Designing a minibinder against an archaeal HypC/HybG/HupF chaperone

The target is an archaeal member of the HypC/HybG/HupF family, small chaperones that help assemble hydrogenases.

Target sequence: MCFAVPGKVIAINDKTATLDFDGQQASADISLLDHVKKGDYVLVQAGMAVEKVPPEKAKALYHLLSP

Starting binder, 94 residues: DEEEEGGSSSGRRERKRRKIRELAKLIRRLKLIIRQLERSLREFKRQVARELKRMSPERRREIRMLIRMMKRIIRKLKRKERQLEREVRRLRRQ

Predicted starting complex, target first:
């Protein structure tokens, strides 16, 4: 069980973000994070965004955490 | 809802009760997330330990940085959980 793959924020409506995970879209609750905006990368666990990640770190995590 | 500012104490109590319920749900979700991340980190560290001798120094460094980042995230989430629990206690005492 790995840490969730980072998703890119492509839309925000209230406390919900639409995320892009390498072409697949899913939503996540962003209630735990401040100042989330389109273009940010976020780590998601159990349907909730838990951390914003710089884009270069997101790429590294995606490579490291993917088989 | 602006009508609550008109002095209705029952409306104010209902907004407070709703906020408490919302925070309680968030706290429960956060506790689950923290448990899952701690378990994932432990499993990842065990997996890494089995392969450590065969890793390049550069890959070892990358893995250490990932572990530190995951630990930092867990600490931040625990702080947030405690913050939310304090807010619930504050609201209940009002």
């Amino acid at each position: 069980m790995c840490f969730a793959v980072p998703g890119k924020v492509i839309a925000i409506n209230d406390k919900t973000a639409t995320l892009d995970f390498d072409g697949q879209q899913a939503s996540a609750d962003i209630s735990l994070l401040d100042h989330v905006k389109k273009g940010d990368y976020v780590l998601v666990q159990a349907g909730m965004a838990v951390e914003k990640v710089p884009p270069e770190k997101a790429k590294a995590l995606y490579h490291l955490l993917s088989p | 809802d602006e009508e609550e500012e008109g002095g209705s104490s029952s409306g104010r109590r209902e907004r407070k009760r709703r906020k408490i319920r919302e925070l309680a749900k968030l706290i429960r979700r956060l506790k689950l997330i923290i448990r899952q991340l701690e378990r994932s980190l432990r499993e990842f560290k065990r997996q890494v330990a089995r392969e450590l001798k065969r890793m390049s120094p550069e890959r070892r460094r990358e893995i250490r940085m990932l572990i530190r980042m995951m630990k930092r995230i867990i600490r931040k989430l625990k702080r947030k959980e405690r913050q939310l629990e304090r807010e619930v206690r504050r609201l209940r005492r009002q």

The site on the target spans strand residues (Asp29, Leu43, Gln45, Met48, Val50, Glu51), loop residues (including Phe3, Ala4, Ser31 and Leu32) and the helical Leu61 and Leu64. The binder meets it with two helices. Helix 1 lies across target Asp29, Leu32, Gln45 and Met48, while helix 2 reaches Phe3, Val50, Glu51, Leu61 and Leu64.

All structures and outcomes here come from a prediction model, and none from an assay. Each design mutates the current lead, initially the starting binder, and is compared with it.

1. M69W/K76W/K80Y is predicted to bind more weakly. All three mutations put aromatic rings on helix 2. Trp69 keeps the contact Met69 makes with target Leu61 and adds Glu51, Val53 and Lys57, while Tyr80 sits more fully against target Leu32. Trp76, however, only grazes the target and gives up the salt bridge from Lys76 to target Glu51. The added contact may not make up for that lost charge pair. The starting binder remains the current lead.

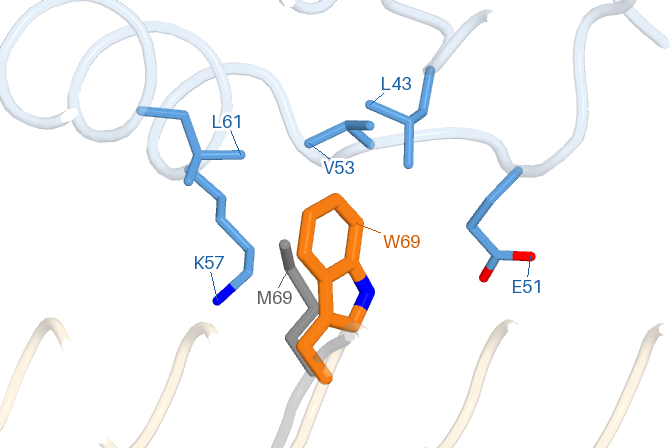
M69W beside target Glu51, Val53, Lys57 and Leu61, with the old side chain in gray, the new one in orange and target residues in blue. Dashes in these pictures mark polar contacts in a single prediction; only those that persist from model to model count as bonds in the text.

2. I33F/E43D/K80E is far inferior by the score, and the model cannot place the binder with confidence. In the current lead, Ile33 nestles against target Gln45, Met48 and Val50, whereas binder Glu43 has no lasting contact and Lys80 just brushes target Leu32. A phenyl ring too large for the space at 33 is the likeliest cause, though the mutations are not tested separately.

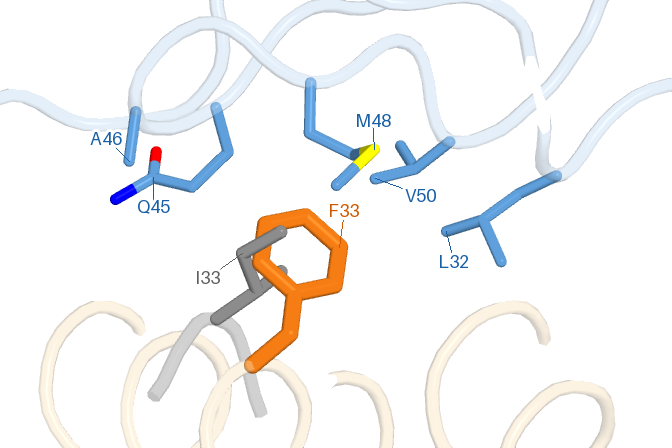
I33F among target Leu32, Gln45, Met48 and Val50.

3. L30K/I63E/M70L is predicted to be very harmful, leaving no reliable complex. Lys30 puts a charge where leucine meets the hydrophobic target Leu32. Glu63 adds another at the fringe near target Leu64, and Leu70 replaces the flexible methionine lying against target Phe3. Burying the lysine could be costly, but any of the three may contribute.

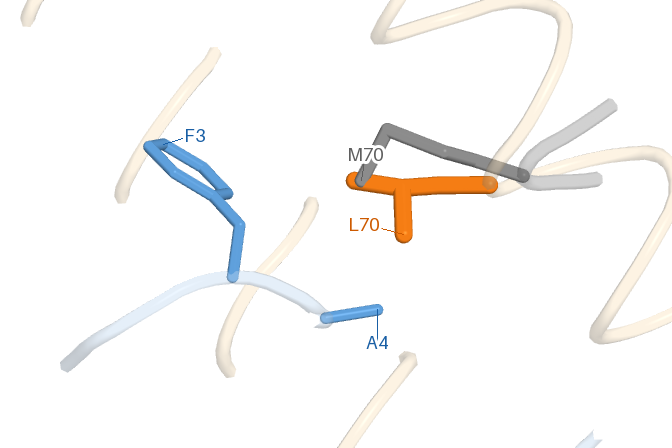
M70L next to target Phe3 and Ala4.

4. With L26H/I33L/Q36F/R39W, predicted binding is much weaker and the binder's position becomes uncertain. Three of these helix 1 positions touch the target in the current lead. Leu26 covers target Ser31, Leu32 and Met48, Ile33 sits by Met48 and Val50, and Gln36 hydrogen-bonds to target Gln45. Phenylalanine cannot make that bond, histidine is more polar than leucine, and Leu33 branches differently from isoleucine, so several losses may add up.

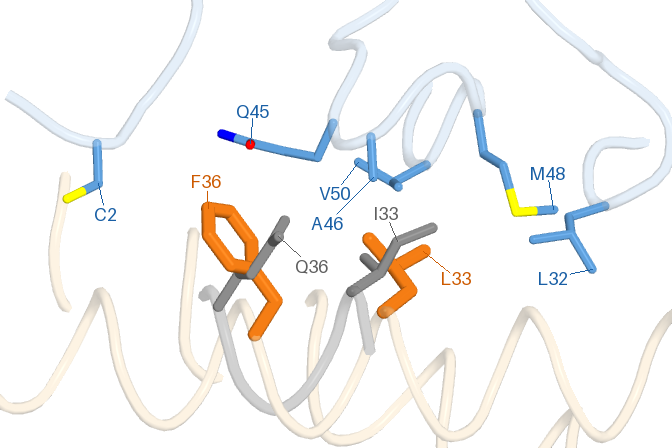
I33L and Q36F with target Gln45, Met48 and Val50.

5. S40T/E43D/E62Y is predicted to be harmless, but brings no clear gain and is not kept. Thr40 loses serine's faint contact with target Cys2, and binder position 43 stays out of the interface. Tyr62 lies against target His63 and Leu64, where glutamate only skims Leu64. Extra contact at this edge seems to count for little.

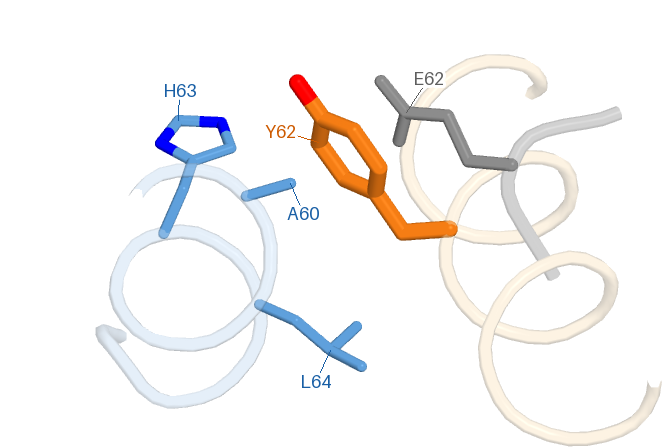
E62Y near target His63 and Leu64.

6. R29Y/Q36S/S40W is much less likely to bind, by the model, which finds no dependable arrangement for the pair. Binder Arg29 forms a salt bridge with target Asp29 and rests against Met48, and tyrosine cannot supply its charge. Ser36 is probably too short to reach target Gln45, while Trp40 adds considerable bulk. Removing both polar links from helix 1 is a plausible explanation.

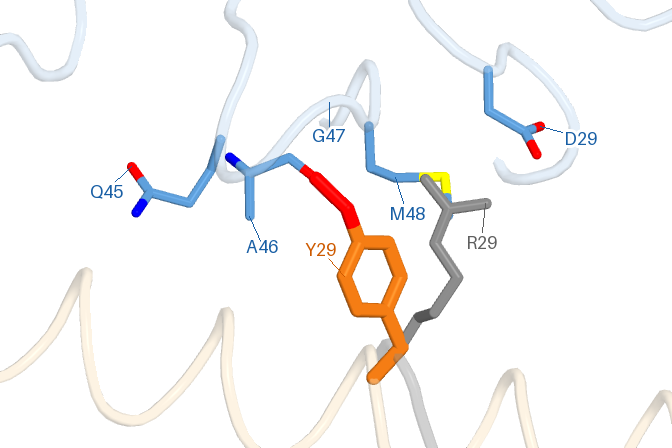
R29Y beside target Asp29, Gln45 and Met48.

7. I33Q/E43L/R59M/I63V is predicted to bind far more weakly, with no trustworthy placement on the target. Binder Glu43 is away from the interface, and Arg59 and Ile63 only graze target Leu64. Suspicion therefore falls on Gln33, which brings a polar amide to the hydrophobic surface of target Met48 and Val50.

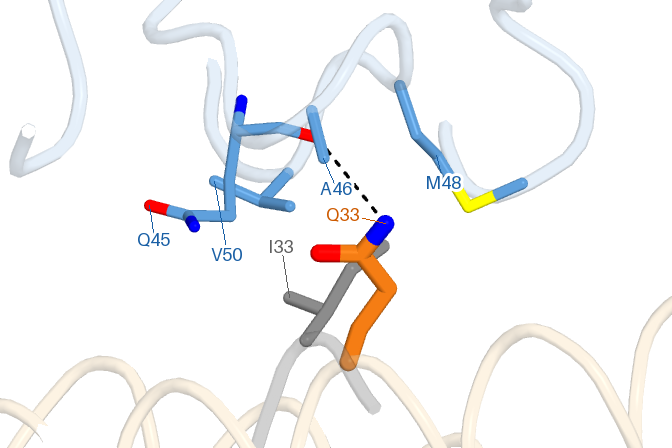
I33Q facing target Gln45, Met48 and Val50.

8. I33V/K45M/Q83E/L84I is superior by the score and becomes the current lead. Only position 33 touches the target. Valine keeps isoleucine's branched, nonpolar character with one carbon fewer, holding on to target Gln45 and Met48 but no longer reaching Val50. Binder Gln36 gains contact with target Gln45, Ile63 with Leu64 and Leu66 with Ala4, while Leu26 loses its contacts. The smaller side chain may let the helices settle differently, although the three mutations outside the interface could also matter.

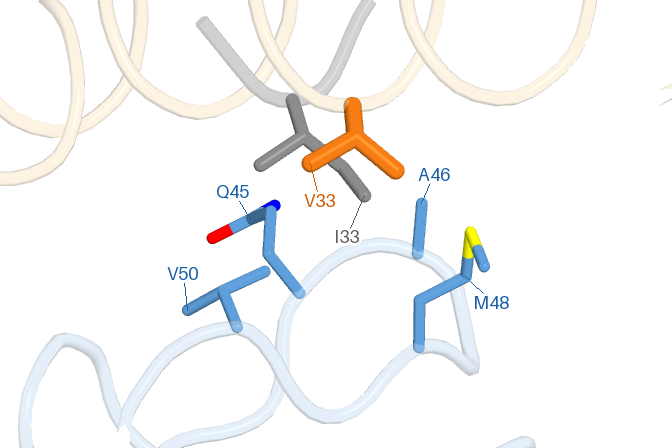
I33V with target Gln45, Ala46, Met48 and Val50.

9. L30A/S40G/I73V is predicted to bind more tightly and takes over as the current lead, carrying the previous four mutations with it. Each new residue is smaller. Ala30 still meets target Leu32, Val73 still meets Val50 and Glu51, and Gly40 only brushes Phe3, which Ser40 touches more fully. Binder Leu26 regains target Ser31 and Leu32, while some helix 2 contacts with Leu64 and Ala4 disappear. Less bulk may allow a closer fit, but no single mutation can take the credit.

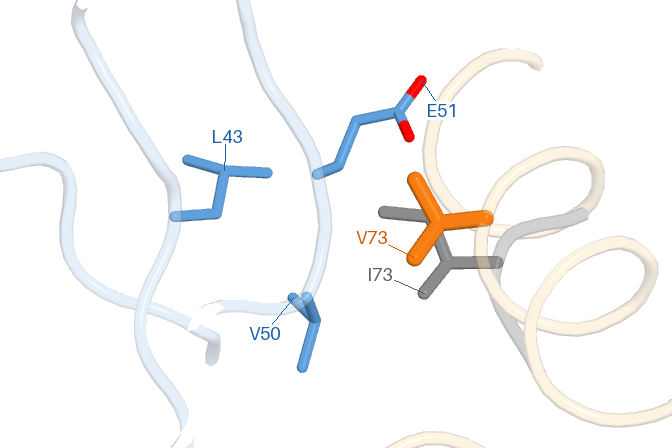
I73V against target Leu43, Val50 and Glu51.

10. Predicted binding is weaker for A30I/L37T/G40V/K80E. Ile30 keeps the contact with target Leu32 and Val40 gains one with Phe3. However, Thr37 hardly reaches target Gln45, and Glu80 loses most of lysine's contact with Leu32. Binder Gln36 also loses its hydrogen bond, and Leu26 comes away from target Ser31 and Leu32. Restoring bulk at 30 and 40 may push helix 1 out of position.

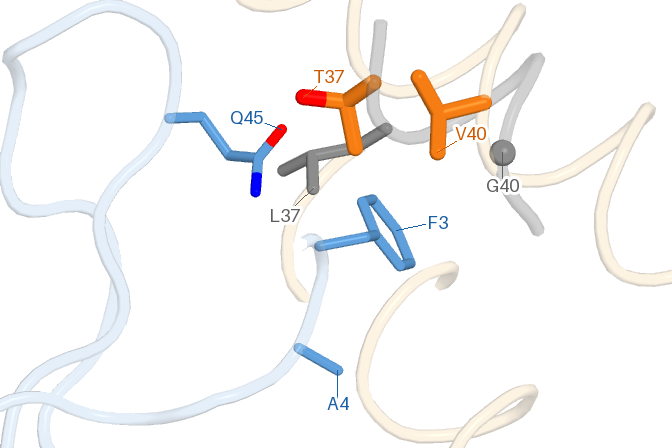
L37T and G40V near target Phe3, Ala4 and Gln45.

11. R29E/Q36H/E62P/K80P is predicted to be severely harmful, and no convincing complex forms in the model. Glu29 would face target Asp29 with a like charge instead of a salt bridge, and His36 alters the hydrogen-bonding partner of target Gln45. The two prolines are also liable to distort helix 2, so the charge reversal cannot be blamed alone.

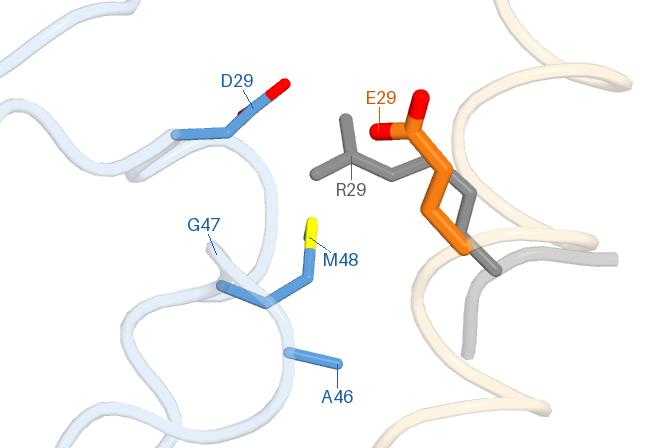
R29E, laid onto the earlier design's pose, with target Asp29 and Met48.

12. By the model, R29Y/L37I/I63V/K76L is far less likely to bind, and its docking is unresolved. The swaps at 37, against target Gln45, and at 63, near target Leu64, are conservative. Tyr29 and Leu76, though, remove the positive charges that pair with target Asp29 and Glu51. Losing a salt bridge from each helix is the most natural reading.

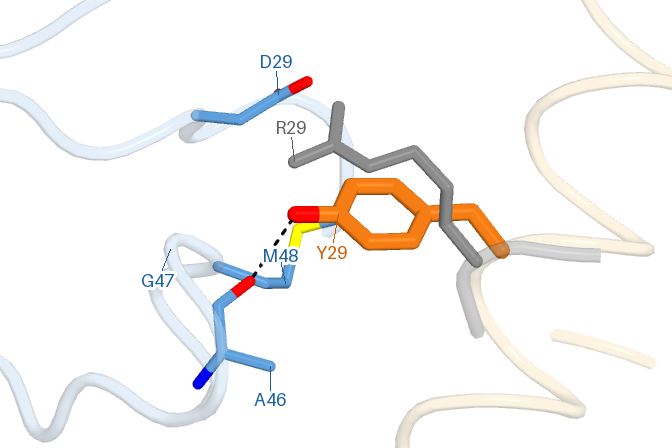
R29Y next to target Asp29, Gly47 and Met48.

13. Q47M/R59F/R72D leaves predicted binding about the same, so the current lead stands. Binder positions 47 and 72 make no regular contact before or after, which fits the tolerance of a charge reversal at 72. Phe59 lies against target Leu64 more fully than arginine does. As in design 5, an aromatic ring at this edge comes with no clear benefit.

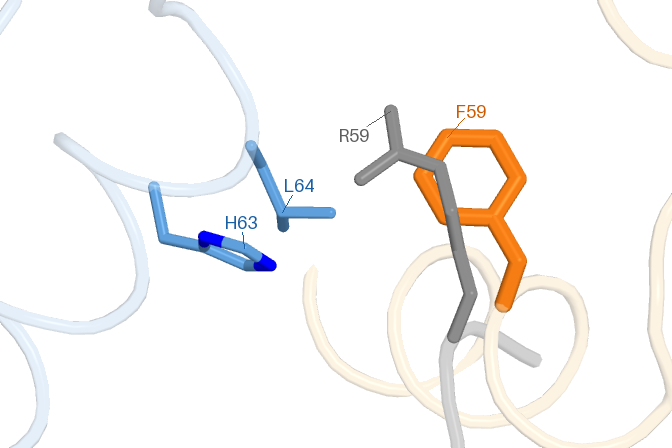
R59F beside target His63 and Leu64.

14. L26Q/V73A/L77E/K80V is greatly inferior by the score, and the binder has no well-defined position. In the current lead, Leu26 and Lys80 contact target Leu32, while Val73 and Leu77 cover target Val50. Ala73 shrinks that cover, Glu77 brings a negative charge to it, and Gln26 makes another contact polar. Together they probably strip away too much hydrophobic surface.

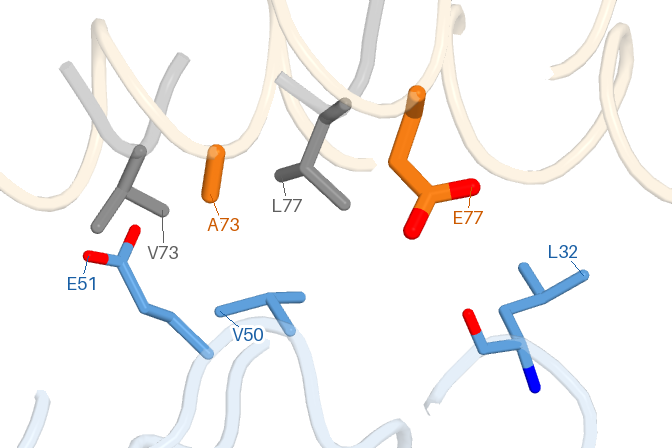
V73A and L77E with target Leu32, Val50 and Glu51.

15. R29Q/Q36F/R59A/E62I is predicted to bind much more weakly, although the model still places it on the target. Gln29 keeps the contact with target Met48 but loses the salt bridge to Asp29. Phe36 only skims target Gln45 and cannot hydrogen-bond to it. Near target Leu64, Ile62 gains contact while Ala59 and Leu66 lose it. A new salt bridge from binder Lys80 to target Asp34 apparently cannot offset the polar links lost on helix 1.

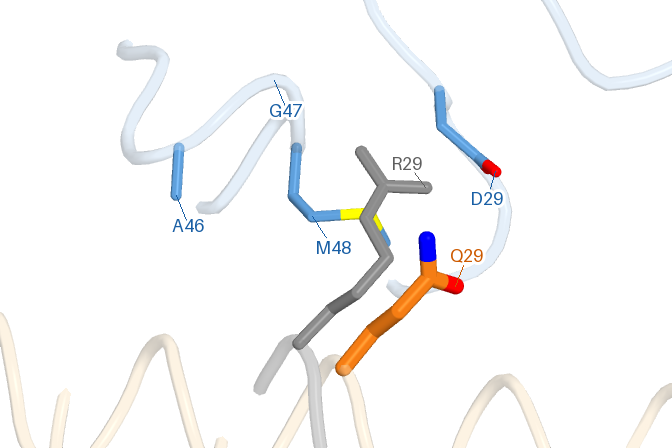
R29Q by target Asp29 and Met48.

16. L26R/V73T/L77V is predicted to be harmful. Arg26 keeps leucine's contacts and adds a hydrogen bond to target Ser31. Thr73 adds one to target Glu51 and reaches Phe3, and Val77 still touches Val50. Elsewhere, binder Gln36 loses its hydrogen bond to target Gln45, Phe44 leaves target Phe3, and Arg72 comes close to the like-charged target Lys57. The new hydrogen bonds may not repay these losses or the cost of polar groups beside target Leu32 and Val50.

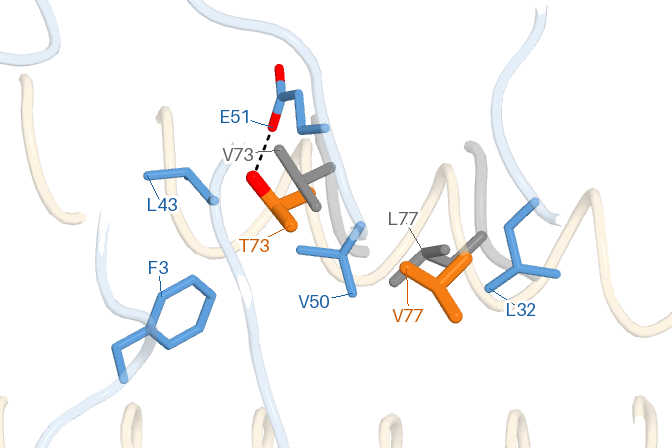
V73T and L77V among target Phe3, Val50 and Glu51.

The best design overall is design 9, which differs from the start by L30A/I33V/S40G/K45M/I73V/Q83E/L84I. It is predicted to bind more tightly than the starting binder, and its interface is modelled with confidence.

Final sequence: DEEEEGGSSSGRRERKRRKIRELAKLIRRAKLVIRQLERGLREFMRQVARELKRMSPERRREIRMLIRMMKRVIRKLKRKEREIEREVRRLRRQ

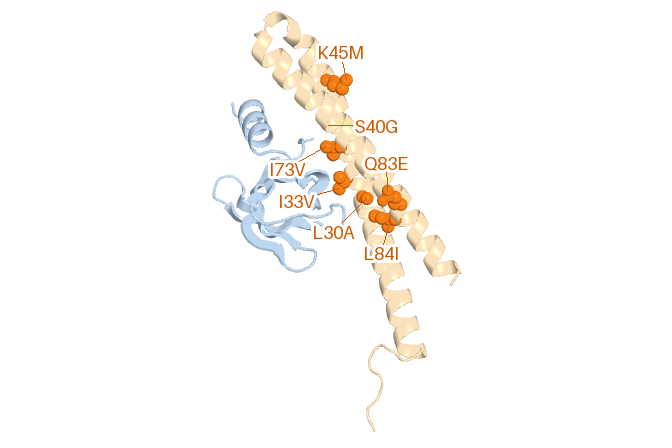
The whole final complex, with the target in pale blue, the binder in pale orange and side chains that differ from the start as orange spheres.

The predictions favor a compact hydrophobic face held by three polar links: binder Arg29 to target Asp29, Gln36 to Gln45, and Lys76 to Glu51. Every design that replaces one of these binder residues fares worse, though always alongside other mutations.

Between those links, the model prefers small side chains: Ala30 against target Leu32, Val33 against Gln45 and Met48, Val73 against Val50 and Glu51, and Gly40 near Phe3. These are favored as a group rather than individually. Larger nonpolar residues complete the face, with binder Leu26 on target Leu32, Leu37 on Gln45, Leu41 and Phe44 on Phe3, Leu77 on Val50, and Leu66 and Met69 on Leu61.

The predictions argue against aromatic or polar side chains at binder position 33, polar or charged ones facing target Leu32 and Val50, and prolines within the helices. Aromatic residues at 59 or 62, on the edge by target Leu64, appear tolerated but offer no predicted gain.